Reading the interface between a nanobody and CheW

A glutamate flanked by a leucine and an isoleucine puts a negative charge amid oily side chains on one strand of our target, the chemotaxis protein CheW from Gluconobacter. Every structure and outcome here comes from computation, and none from experiment.

Target: MSQILIFSSNNQEYSIDIRCVKEIRNWINSTPVPDSSEFLEGIINIRGSVIPLIDFSKKINASGMKHEKKAIIVVEGNNKIISFSVEDVLEILDFEQENLKDFSNLNLNENCSFFEGIINLENRNIFKIDESLFIKDCIHGD

Starting nanobody: DVQLVESGGGLVQPGGSLRLSCAASESPHVMLRMAWYRQGPGEQRELVAVIRFAGGANYADSVKGRFTISRDNAKNMVYLLMSNLRPEDTAVYYCNRYKGGPWGQGTQVTVSS

Co-folded model of the target and the binder:
């Protein structure tokens, strides 16, 4: 039994292991970085540490025309700390691994290297993120 | 251990207003989706209002247009502004995680003619 943090972006729910979450805060403006990747929103200062801020919607290649970023999730893994902006943070739930279904079982052709699969709970479809792959992909790209 | 503490209740005349406060110690996961509930004499506890981390809110039909739930995430505070109070709003009001527990002591609101 594991605990996951559920958040939303572009009318879809996503989740990440709560153990990697260091902080959840309201969205703040970042300092833009010239000539950076399109999903890097900028850098922010959290308690003296300079941390990249990733636009989650852009990172997952969601073609949102309108973008209400209201929250920031700070995560640590692979000896790195990053943050990403999302539309809202919803709840923490327990889940069991048997409720996680990979994309093969659902016949989906998603080009999402850092998703473990989909959790179906209470008629909700929640994408489960592999935090290690996500952090690695955000830092060094593809 | 995170404790939620309700305050701001009191005795008020019909048509009056009160602002309830809910404070939490420092844990962001306690203050994600938060709610106010109330329990009147001899009644079951009922949901009054819910607020999401980003501020979206929903209300029970009985309080729509009269009550406003709000939050200050930097201070780990949730509020309930109650306006145009009626005798049927008399209850102990509780703050908690949406569909969470355990419950605190609550704060008594009494609307008396």
């Amino acid at each position: 039994m594991s605990q996951i943090l559920i958040f939303s972006s572009n009318n879809q729910e996503y989740s990440i292991d709560i153990r990697c979450v260091k902080e959840i805060r309201n969205w703040i403006n970042s300092t833009p970085v010239p000539d950076s990747s399109e999903f890097l929103e900028g850098i922010i200062n959290i308690r003296g540490s300079v941390i990249p801020l990733i636009d989650f919607s852009k990172k997952i290649n969601a073609s949102g025309m309108k973008h209400e970023k209201k929250a920031i999730i700070v995560v640590e893994g692979n000896n790195k700390i990053i943050s990403f902006s999302v539309e809202d943070v919803l709840e923490i739930l327990d889940f069991e691994q048997e409720n996680l279904k990979d994309f093969s079982n659902l016949n989906l052709n998603e080009n999402c290297s850092f998703f473990e699969g989909i959790i179906n709970l209470e008629n909700r479809n929640i994408f489960k993120i592999d935090e290690s792959l996500f952090i690695k992909d955000c830092i060094h790209g593809d | 251990d995170v404790q939620l503490v309700e305050s701001g209740g009191g005795l008020v005349q019909p048509g009056g207003s009160l602002r309830l406060s809910c404070a939490a110690s420092e844990s962001p996961h306690v203050m994600l989706r938060m709610a106010w509930y109330r329990q009147g004499p001899g009644e079951q506890r009922e949901l009054v209002a819910v607020i999401r981390f980003a501020g979206g809110a929903n209300y029970a039909d009985s309080v729509k247009g009269r009550f406003t739930i709000s939050r200050d995430n930097a201070k780990n505070m949730v509020y309930l502004l109650m306006s145009n109070l009626r005798p049927e709003d008399t209850a102990v009001y509780y703050c908690n995680r949406y569909k969470g527990g355990p419950w605190g002591q609550g704060t008594q609101v009494t609307v008396s003619s």

Residues are numbered sequentially along each chain, not by an antibody scheme. Each round edits the incumbent, the best binder so far.

1. Problem: In CDR2, the binder's Phe53 rests against target Ile24, Arg25, Ala71 and Val89. Would F53R be expected to raise or lower binding? Solution: Lower it, most likely. The variant cannot be placed reliably, and the starting design stays. Arginine probably suits this mostly nonpolar patch poorly, especially beside the positive target Arg25.

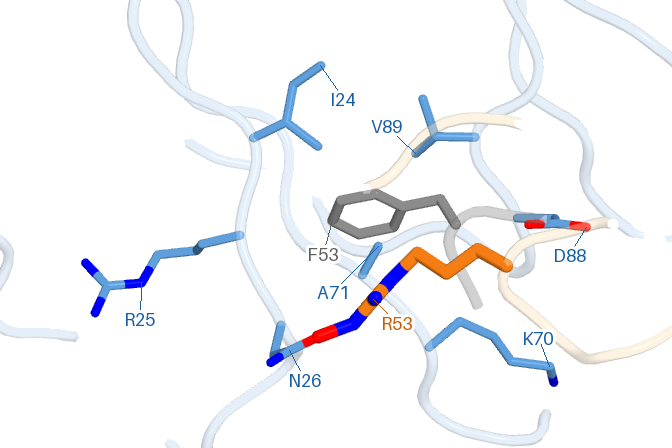
F53R near target Ile24, Arg25, Ala71 and Val89, with the old side chain gray, the new one orange and target residues blue. These views use one predicted model apiece and draw its polar contacts as dashes; the text counts only contacts that most of the models share.

2. Problem: The binder's Arg33, in CDR1, forms a salt bridge with target Glu91 but also lies near the like charge of target Arg124. Is predicted binding impaired by R33Y? Solution: Yes, severely. No dependable complex emerges, and the edit is dropped. Tyrosine removes the repulsion, but presumably loses more by leaving the glutamate without its positive partner.

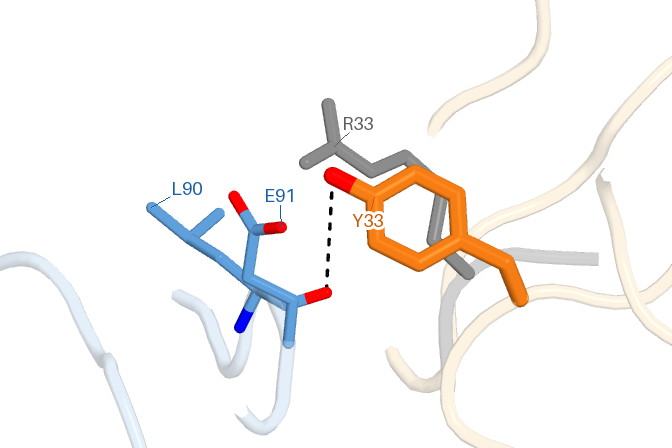
R33Y beside target Leu90 and Glu91.

3. Problem: The binder's Leu32 contacts target Val89, Glu91 and Ile92, while Ala57 in CDR2 makes no lasting contact. Estimate whether L32P + A57T improves, impairs or maintains binding. Solution: Likely improves, and both edits are kept. Pro32 meets the same residues, and Thr57 stays clear. The binder shifts, its Arg33 gaining a backbone-to-backbone hydrogen bond with target Leu90 and its Arg97 reaching target Ile92. Proline may stiffen CDR1 in a useful shape, though the credit cannot be divided.

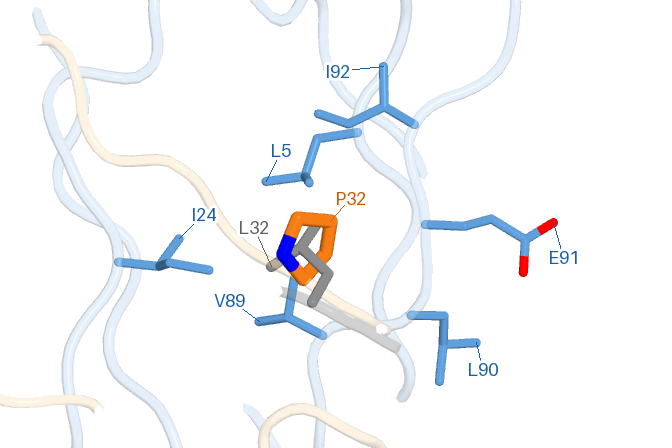
L32P with target Val89, Glu91 and Ile92.

4. Problem: The binder's Pro28, in CDR1, grazes target Lys22, and Arg97, in CDR3, leans on target Ile92. Should we expect P28W + R97I to raise or lower binding? Solution: Lower it sharply, most likely. The binder's placement becomes uncertain, and the incumbent stands. Tryptophan may be too bulky, or isoleucine too short to reach the strand; the pair cannot tell us which.

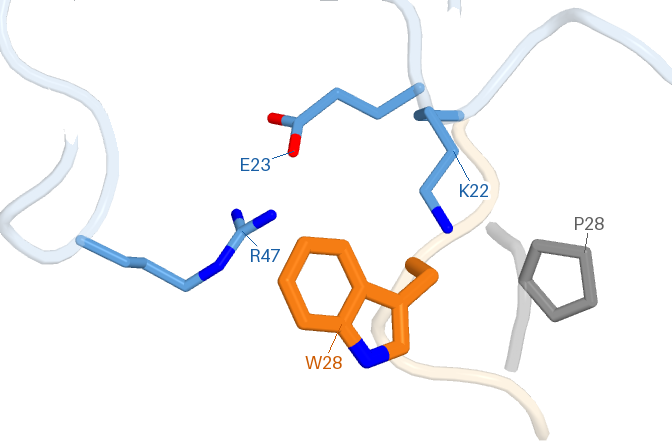
P28W, laid onto the earlier design's pose, near target Lys22, Glu23 and Arg47.

5. Problem: The binder's Arg33 now holds both target Leu90's backbone and Glu91's charge, still close to target Arg124. Does R33K impair predicted binding? Solution: Not at all; it is enhanced, and the edit is carried forward. Lys33 keeps the backbone bond and lies against both residues, although no salt bridge appears in this model. The binder's Tyr98 gains contact with target Glu91, while Pro32 loses it and Val89. Lysine plausibly keeps a positive charge near the glutamate with less repulsion from Arg124.

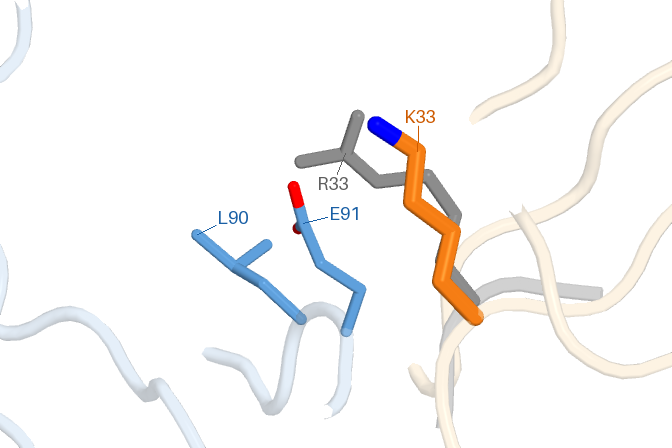
R33K next to target Leu90 and Glu91.

6. Problem: The binder's Ala54, in CDR2, touches target Lys70 and Asp88, hydrogen bonding to the latter through its own backbone. Tyr98, in CDR3, contacts target Glu91. Estimate the effect of A54L + Y98W on binding. Solution: It likely improves, giving a new incumbent. Leu54 keeps both neighbors without the hydrogen bond, and Trp98 only brushes target Glu91 and Ile92. The binder's Val30 gains target Ile18 and Val21, and Pro32 gains Ile24, while Lys33 no longer presses against Leu90. More buried nonpolar surface may explain the gain, but neither edit is isolated.

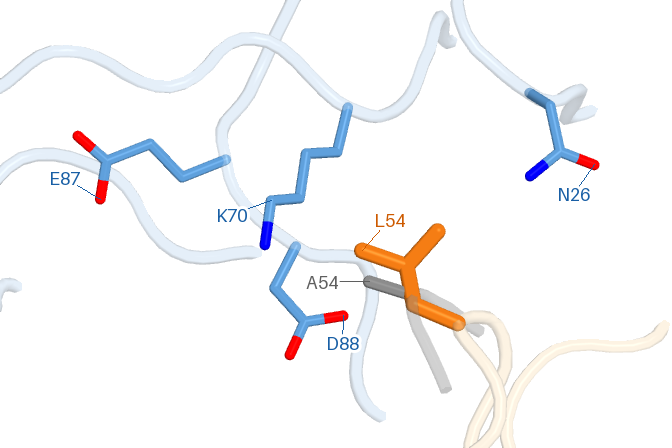
A54L beside target Lys70 and Asp88.

7. Problem: The binder's Phe53 still covers target Ile24, Arg25, Ala71 and Val89. Would F53Q be expected to raise or lower binding? Solution: Lower it greatly, most likely. No trustworthy arrangement is found, and phenylalanine stays. Glutamine is neutral, so charge repulsion cannot be the whole story at this position; the patch seems to need a nonpolar face.

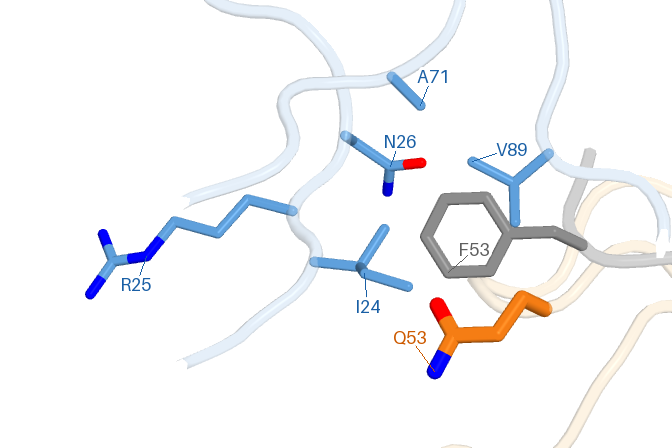
F53Q facing target Ile24, Arg25, Ala71 and Val89.

8. Problem: In CDR1, the binder's Met31 skims target Ile24, and Pro32 nestles among target Leu5, Ile24, Glu91 and Ile92. Is modelled binding impaired by M31I + P32M? Solution: Yes, badly, so the pair is discarded. The variant finds no convincing position. Losing proline's ring may loosen the loop, although the branched isoleucine next door could also distort it.

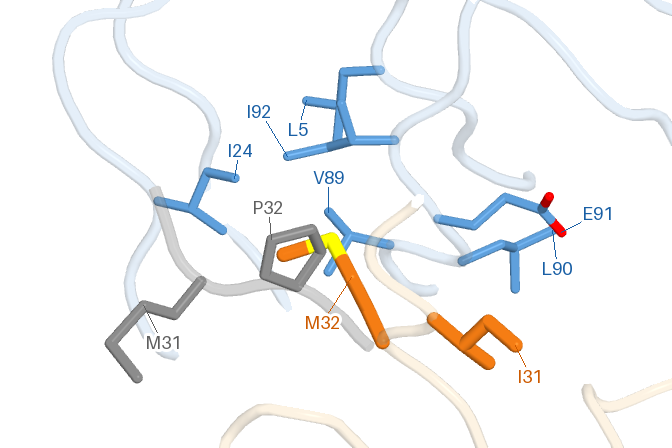
M31I + P32M near target Leu5, Ile24, Glu91 and Ile92.

9. Problem: The binder's Phe53 occupies its usual patch, and Arg97 both touches target Ile92 and hydrogen bonds to its backbone. Estimate whether F53W + R97N improves, impairs or maintains binding. Solution: Likely impairs, by a wide margin, and the incumbent stays. Trp53 keeps target Ile24 and Arg25 but trades Ala71 and Val89 for Asn26. Asn97 hardly reaches Ile92, and the binder's Pro28 picks up target Glu23. An oversized ring and a lost hydrogen bond could each contribute.

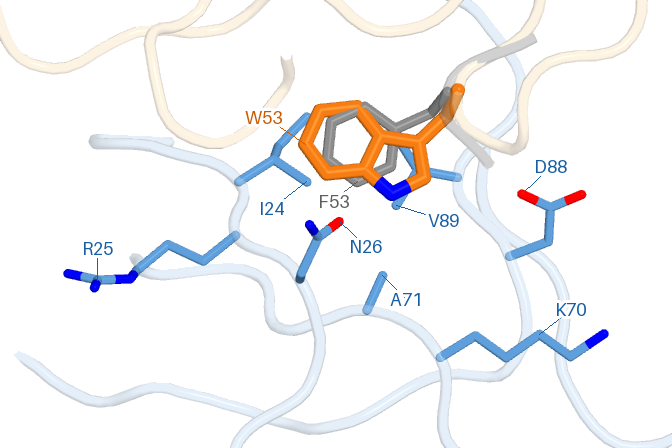
F53W with target Ile24, Arg25, Asn26, Ala71 and Val89.

10. Problem: With the binder's Phe53 on the patch around target Val89 and Arg97 bonded to target Ile92, would F53P + R97M be expected to raise or lower binding? Solution: Lower it steeply, most likely. The docking is unreliable, and neither edit survives. Proline lacks the ring's reach, and methionine's side chain cannot donate a hydrogen bond, so two anchors may be lost together.

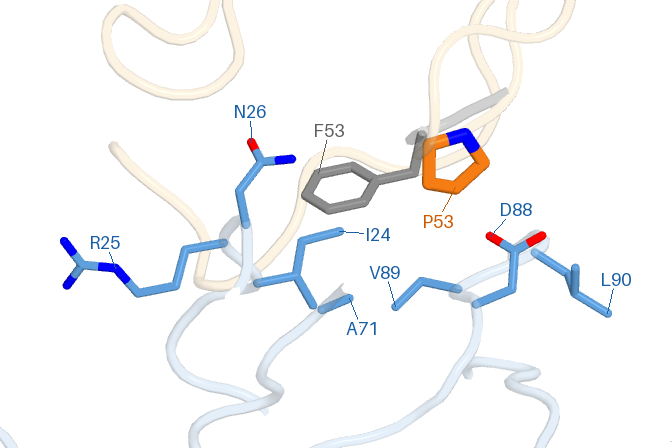
F53P, laid onto the earlier design's pose, near target Ile24, Arg25, Ala71 and Val89.

11. Problem: Take the same binder residues, Phe53 against target Ile24 and its neighbors and Arg97 against target Ile92. Does F53A + R97D impair predicted binding? Solution: Yes, heavily. No credible complex forms, and the incumbent holds. Alanine would leave the patch uncovered, while aspartate brings a negative charge toward the strand bearing target Glu91. Either might be enough.

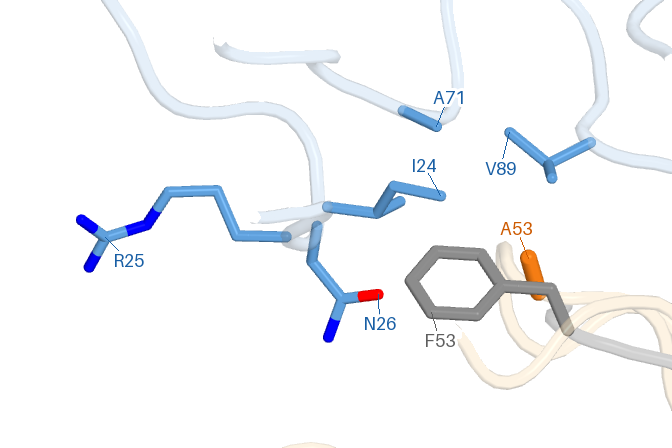
F53A opposite target Ile24, Arg25, Ala71 and Val89.

12. Problem: In CDR2, the binder's Arg52 lightly touches target Asp88 and Leu90, and Leu54 lies against target Lys70 and Asp88. Estimate what R52Y + L54D does to binding. Solution: It likely impairs it severely, and is set aside. The model cannot settle on a placement. Removing a positive charge and adding a negative one beside target Asp88 is a plausible cause, even with Lys70 nearby.

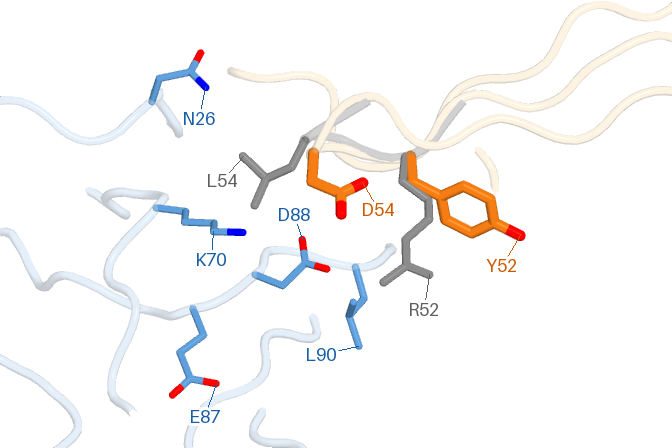
R52Y + L54D, laid onto the earlier design's pose, around target Lys70, Asp88 and Leu90.

13. Problem: The binder's Arg52 grazes target Asp88 and Leu90, next to Phe53 on the Ile24 patch. Should R52K + F53R be expected to raise or lower binding? Solution: Lower it a great deal, most likely. The complex is poorly defined, and nothing is kept. F53R alone hurt the starting design, making it the likelier culprit over the charge-preserving lysine.

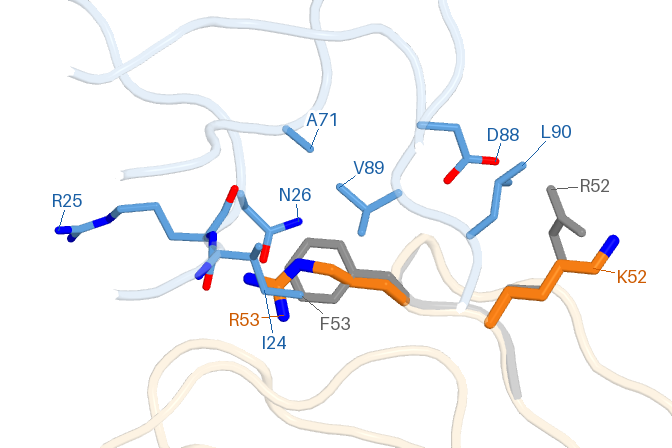
R52K + F53R, laid onto the earlier design's pose, by target Ile24, Arg25, Asp88 and Leu90.

14. Problem: The binder's Pro32 sits among target Leu5, Ile24, Glu91 and Ile92. Is predicted binding impaired by P32F? Solution: Yes, drastically, so proline remains. The variant has no well-supported position. This edit comes alone, showing that being nonpolar is not sufficient here. Phenylalanine probably crowds the space, frees the backbone, or both.

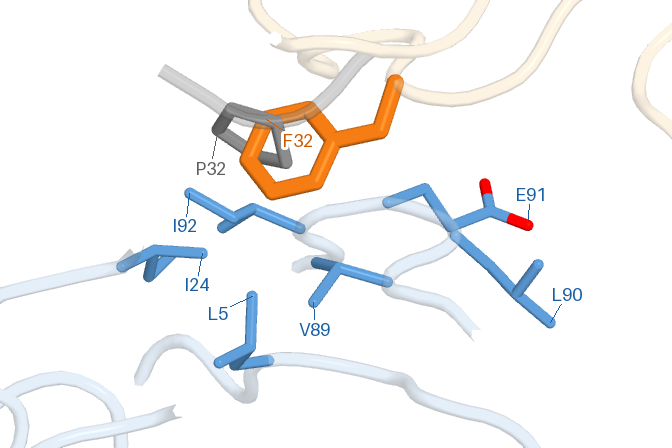
P32F among target Leu5, Ile24, Glu91 and Ile92.

15. Problem: The binder's Phe53 contacts target Ile24, Arg25, Ala71 and Val89, and Leu54 contacts target Lys70 and Asp88. Estimate whether F53L + L54M improves, impairs or maintains binding. Solution: Likely impairs, strongly, and the incumbent is unchanged. Both edits preserve oily character, yet no reliable fit results. Leucine may be a poor substitute for a flat ring, though methionine's share is unknown.

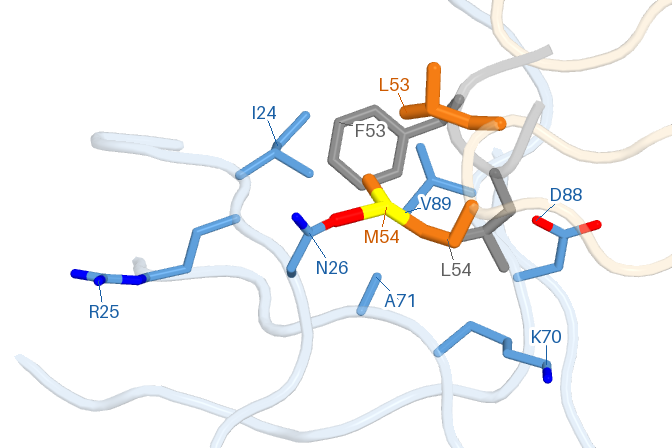
F53L + L54M near target Ile24, Lys70, Ala71, Asp88 and Val89.

16. Problem: The binder's Leu54 rests on target Lys70 and Asp88, and Lys99, in CDR3, forms a salt bridge with target Glu122. Would L54F + K99G be expected to raise or lower binding? Solution: Lower it considerably, most likely, so both are dropped. Phe54 adds target Ala71, but Gly99 merely skims target Gln3, Ile92 and Asp94. The salt bridge goes, as do the binder's Val30 contact with Ile18 and Arg97 hydrogen bond. Those losses probably outweigh the added contact, whichever edit drives them.

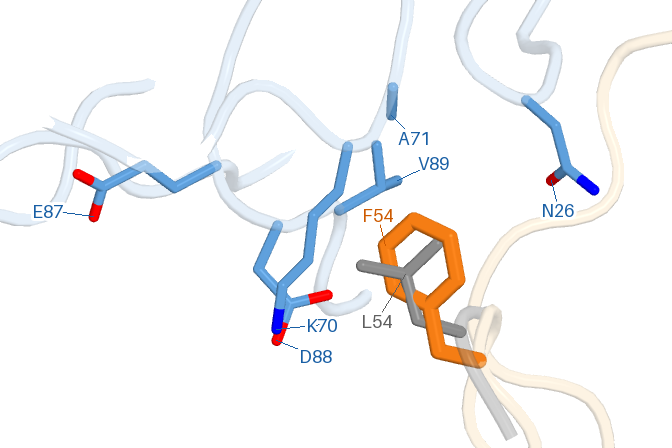
L54F with target Lys70, Ala71 and Asp88.

17. Problem: The binder's Phe53 lies across target Ile24, Arg25, Ala71 and Val89. Does F53W on its own impair predicted binding? Solution: Yes, greatly, and phenylalanine is retained. Trp53 meets the same residues, so its own contacts do not explain the drop. Elsewhere, the binder's Pro32 leaves target Ile24 and Arg97 loses its hydrogen bond to target Ile92. The larger ring may nudge the whole binder out of register.

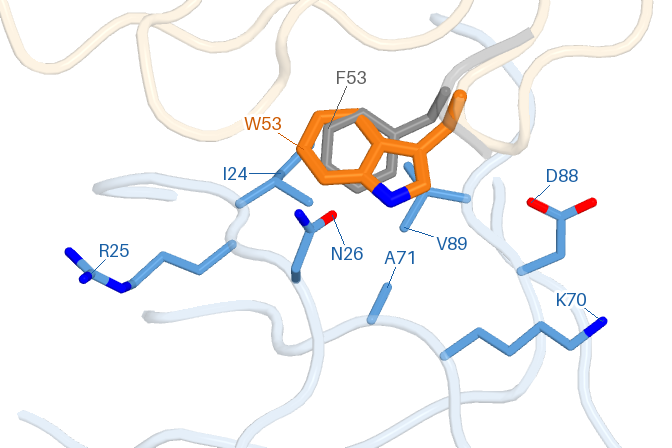
F53W against target Ile24, Arg25, Ala71 and Val89.

The best design is the incumbent from round 6, carrying L32P + R33K + A54L + A57T + Y98W. It is predicted to bind far better than the start, with moderate confidence in the modelled interface.

Final nanobody: DVQLVESGGGLVQPGGSLRLSCAASESPHVMPKMAWYRQGPGEQRELVAVIRFLGGTNYADSVKGRFTISRDNAKNMVYLLMSNLRPEDTAVYYCNRWKGGPWGQGTQVTVSS

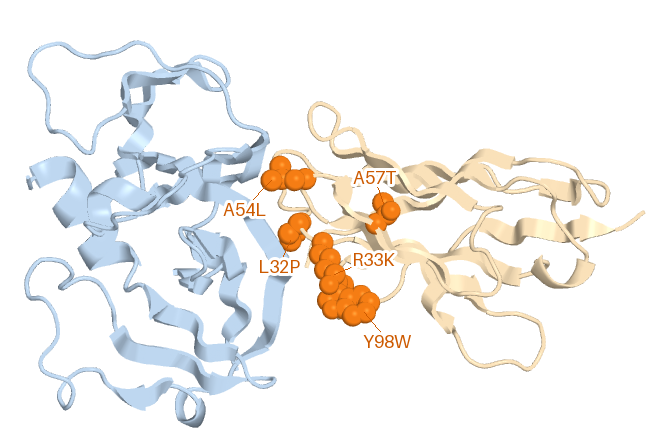
The whole final complex, with the target pale blue, the binder pale orange and side chains that differ from the start as orange spheres.

So what does CheW want from a binder? The predictions favor phenylalanine at binder position 53, covering target Ile24, Arg25, Ala71 and Val89. In CDR1 they favor a compact proline at 32, with Val30 against target Ile18, Val21 and Ile24. Lysine suits position 33, where the final model shows a backbone bond to target Leu90 and a salt bridge with Glu91.

Around this core, the favored design sets Leu54 against target Lys70 and Asp88, Arg97 on the backbone of target Ile92, and Lys99 opposite target Glu122. The evidence for these is weaker, since each was changed only alongside another edit.

The predictions argue against polar, charged or larger side chains at 53, a bulky aromatic at 32 and a neutral ring in place of the charge at 33. More tentatively, they discourage smaller side chains at 53 and acidic ones near target Asp88 or Glu91.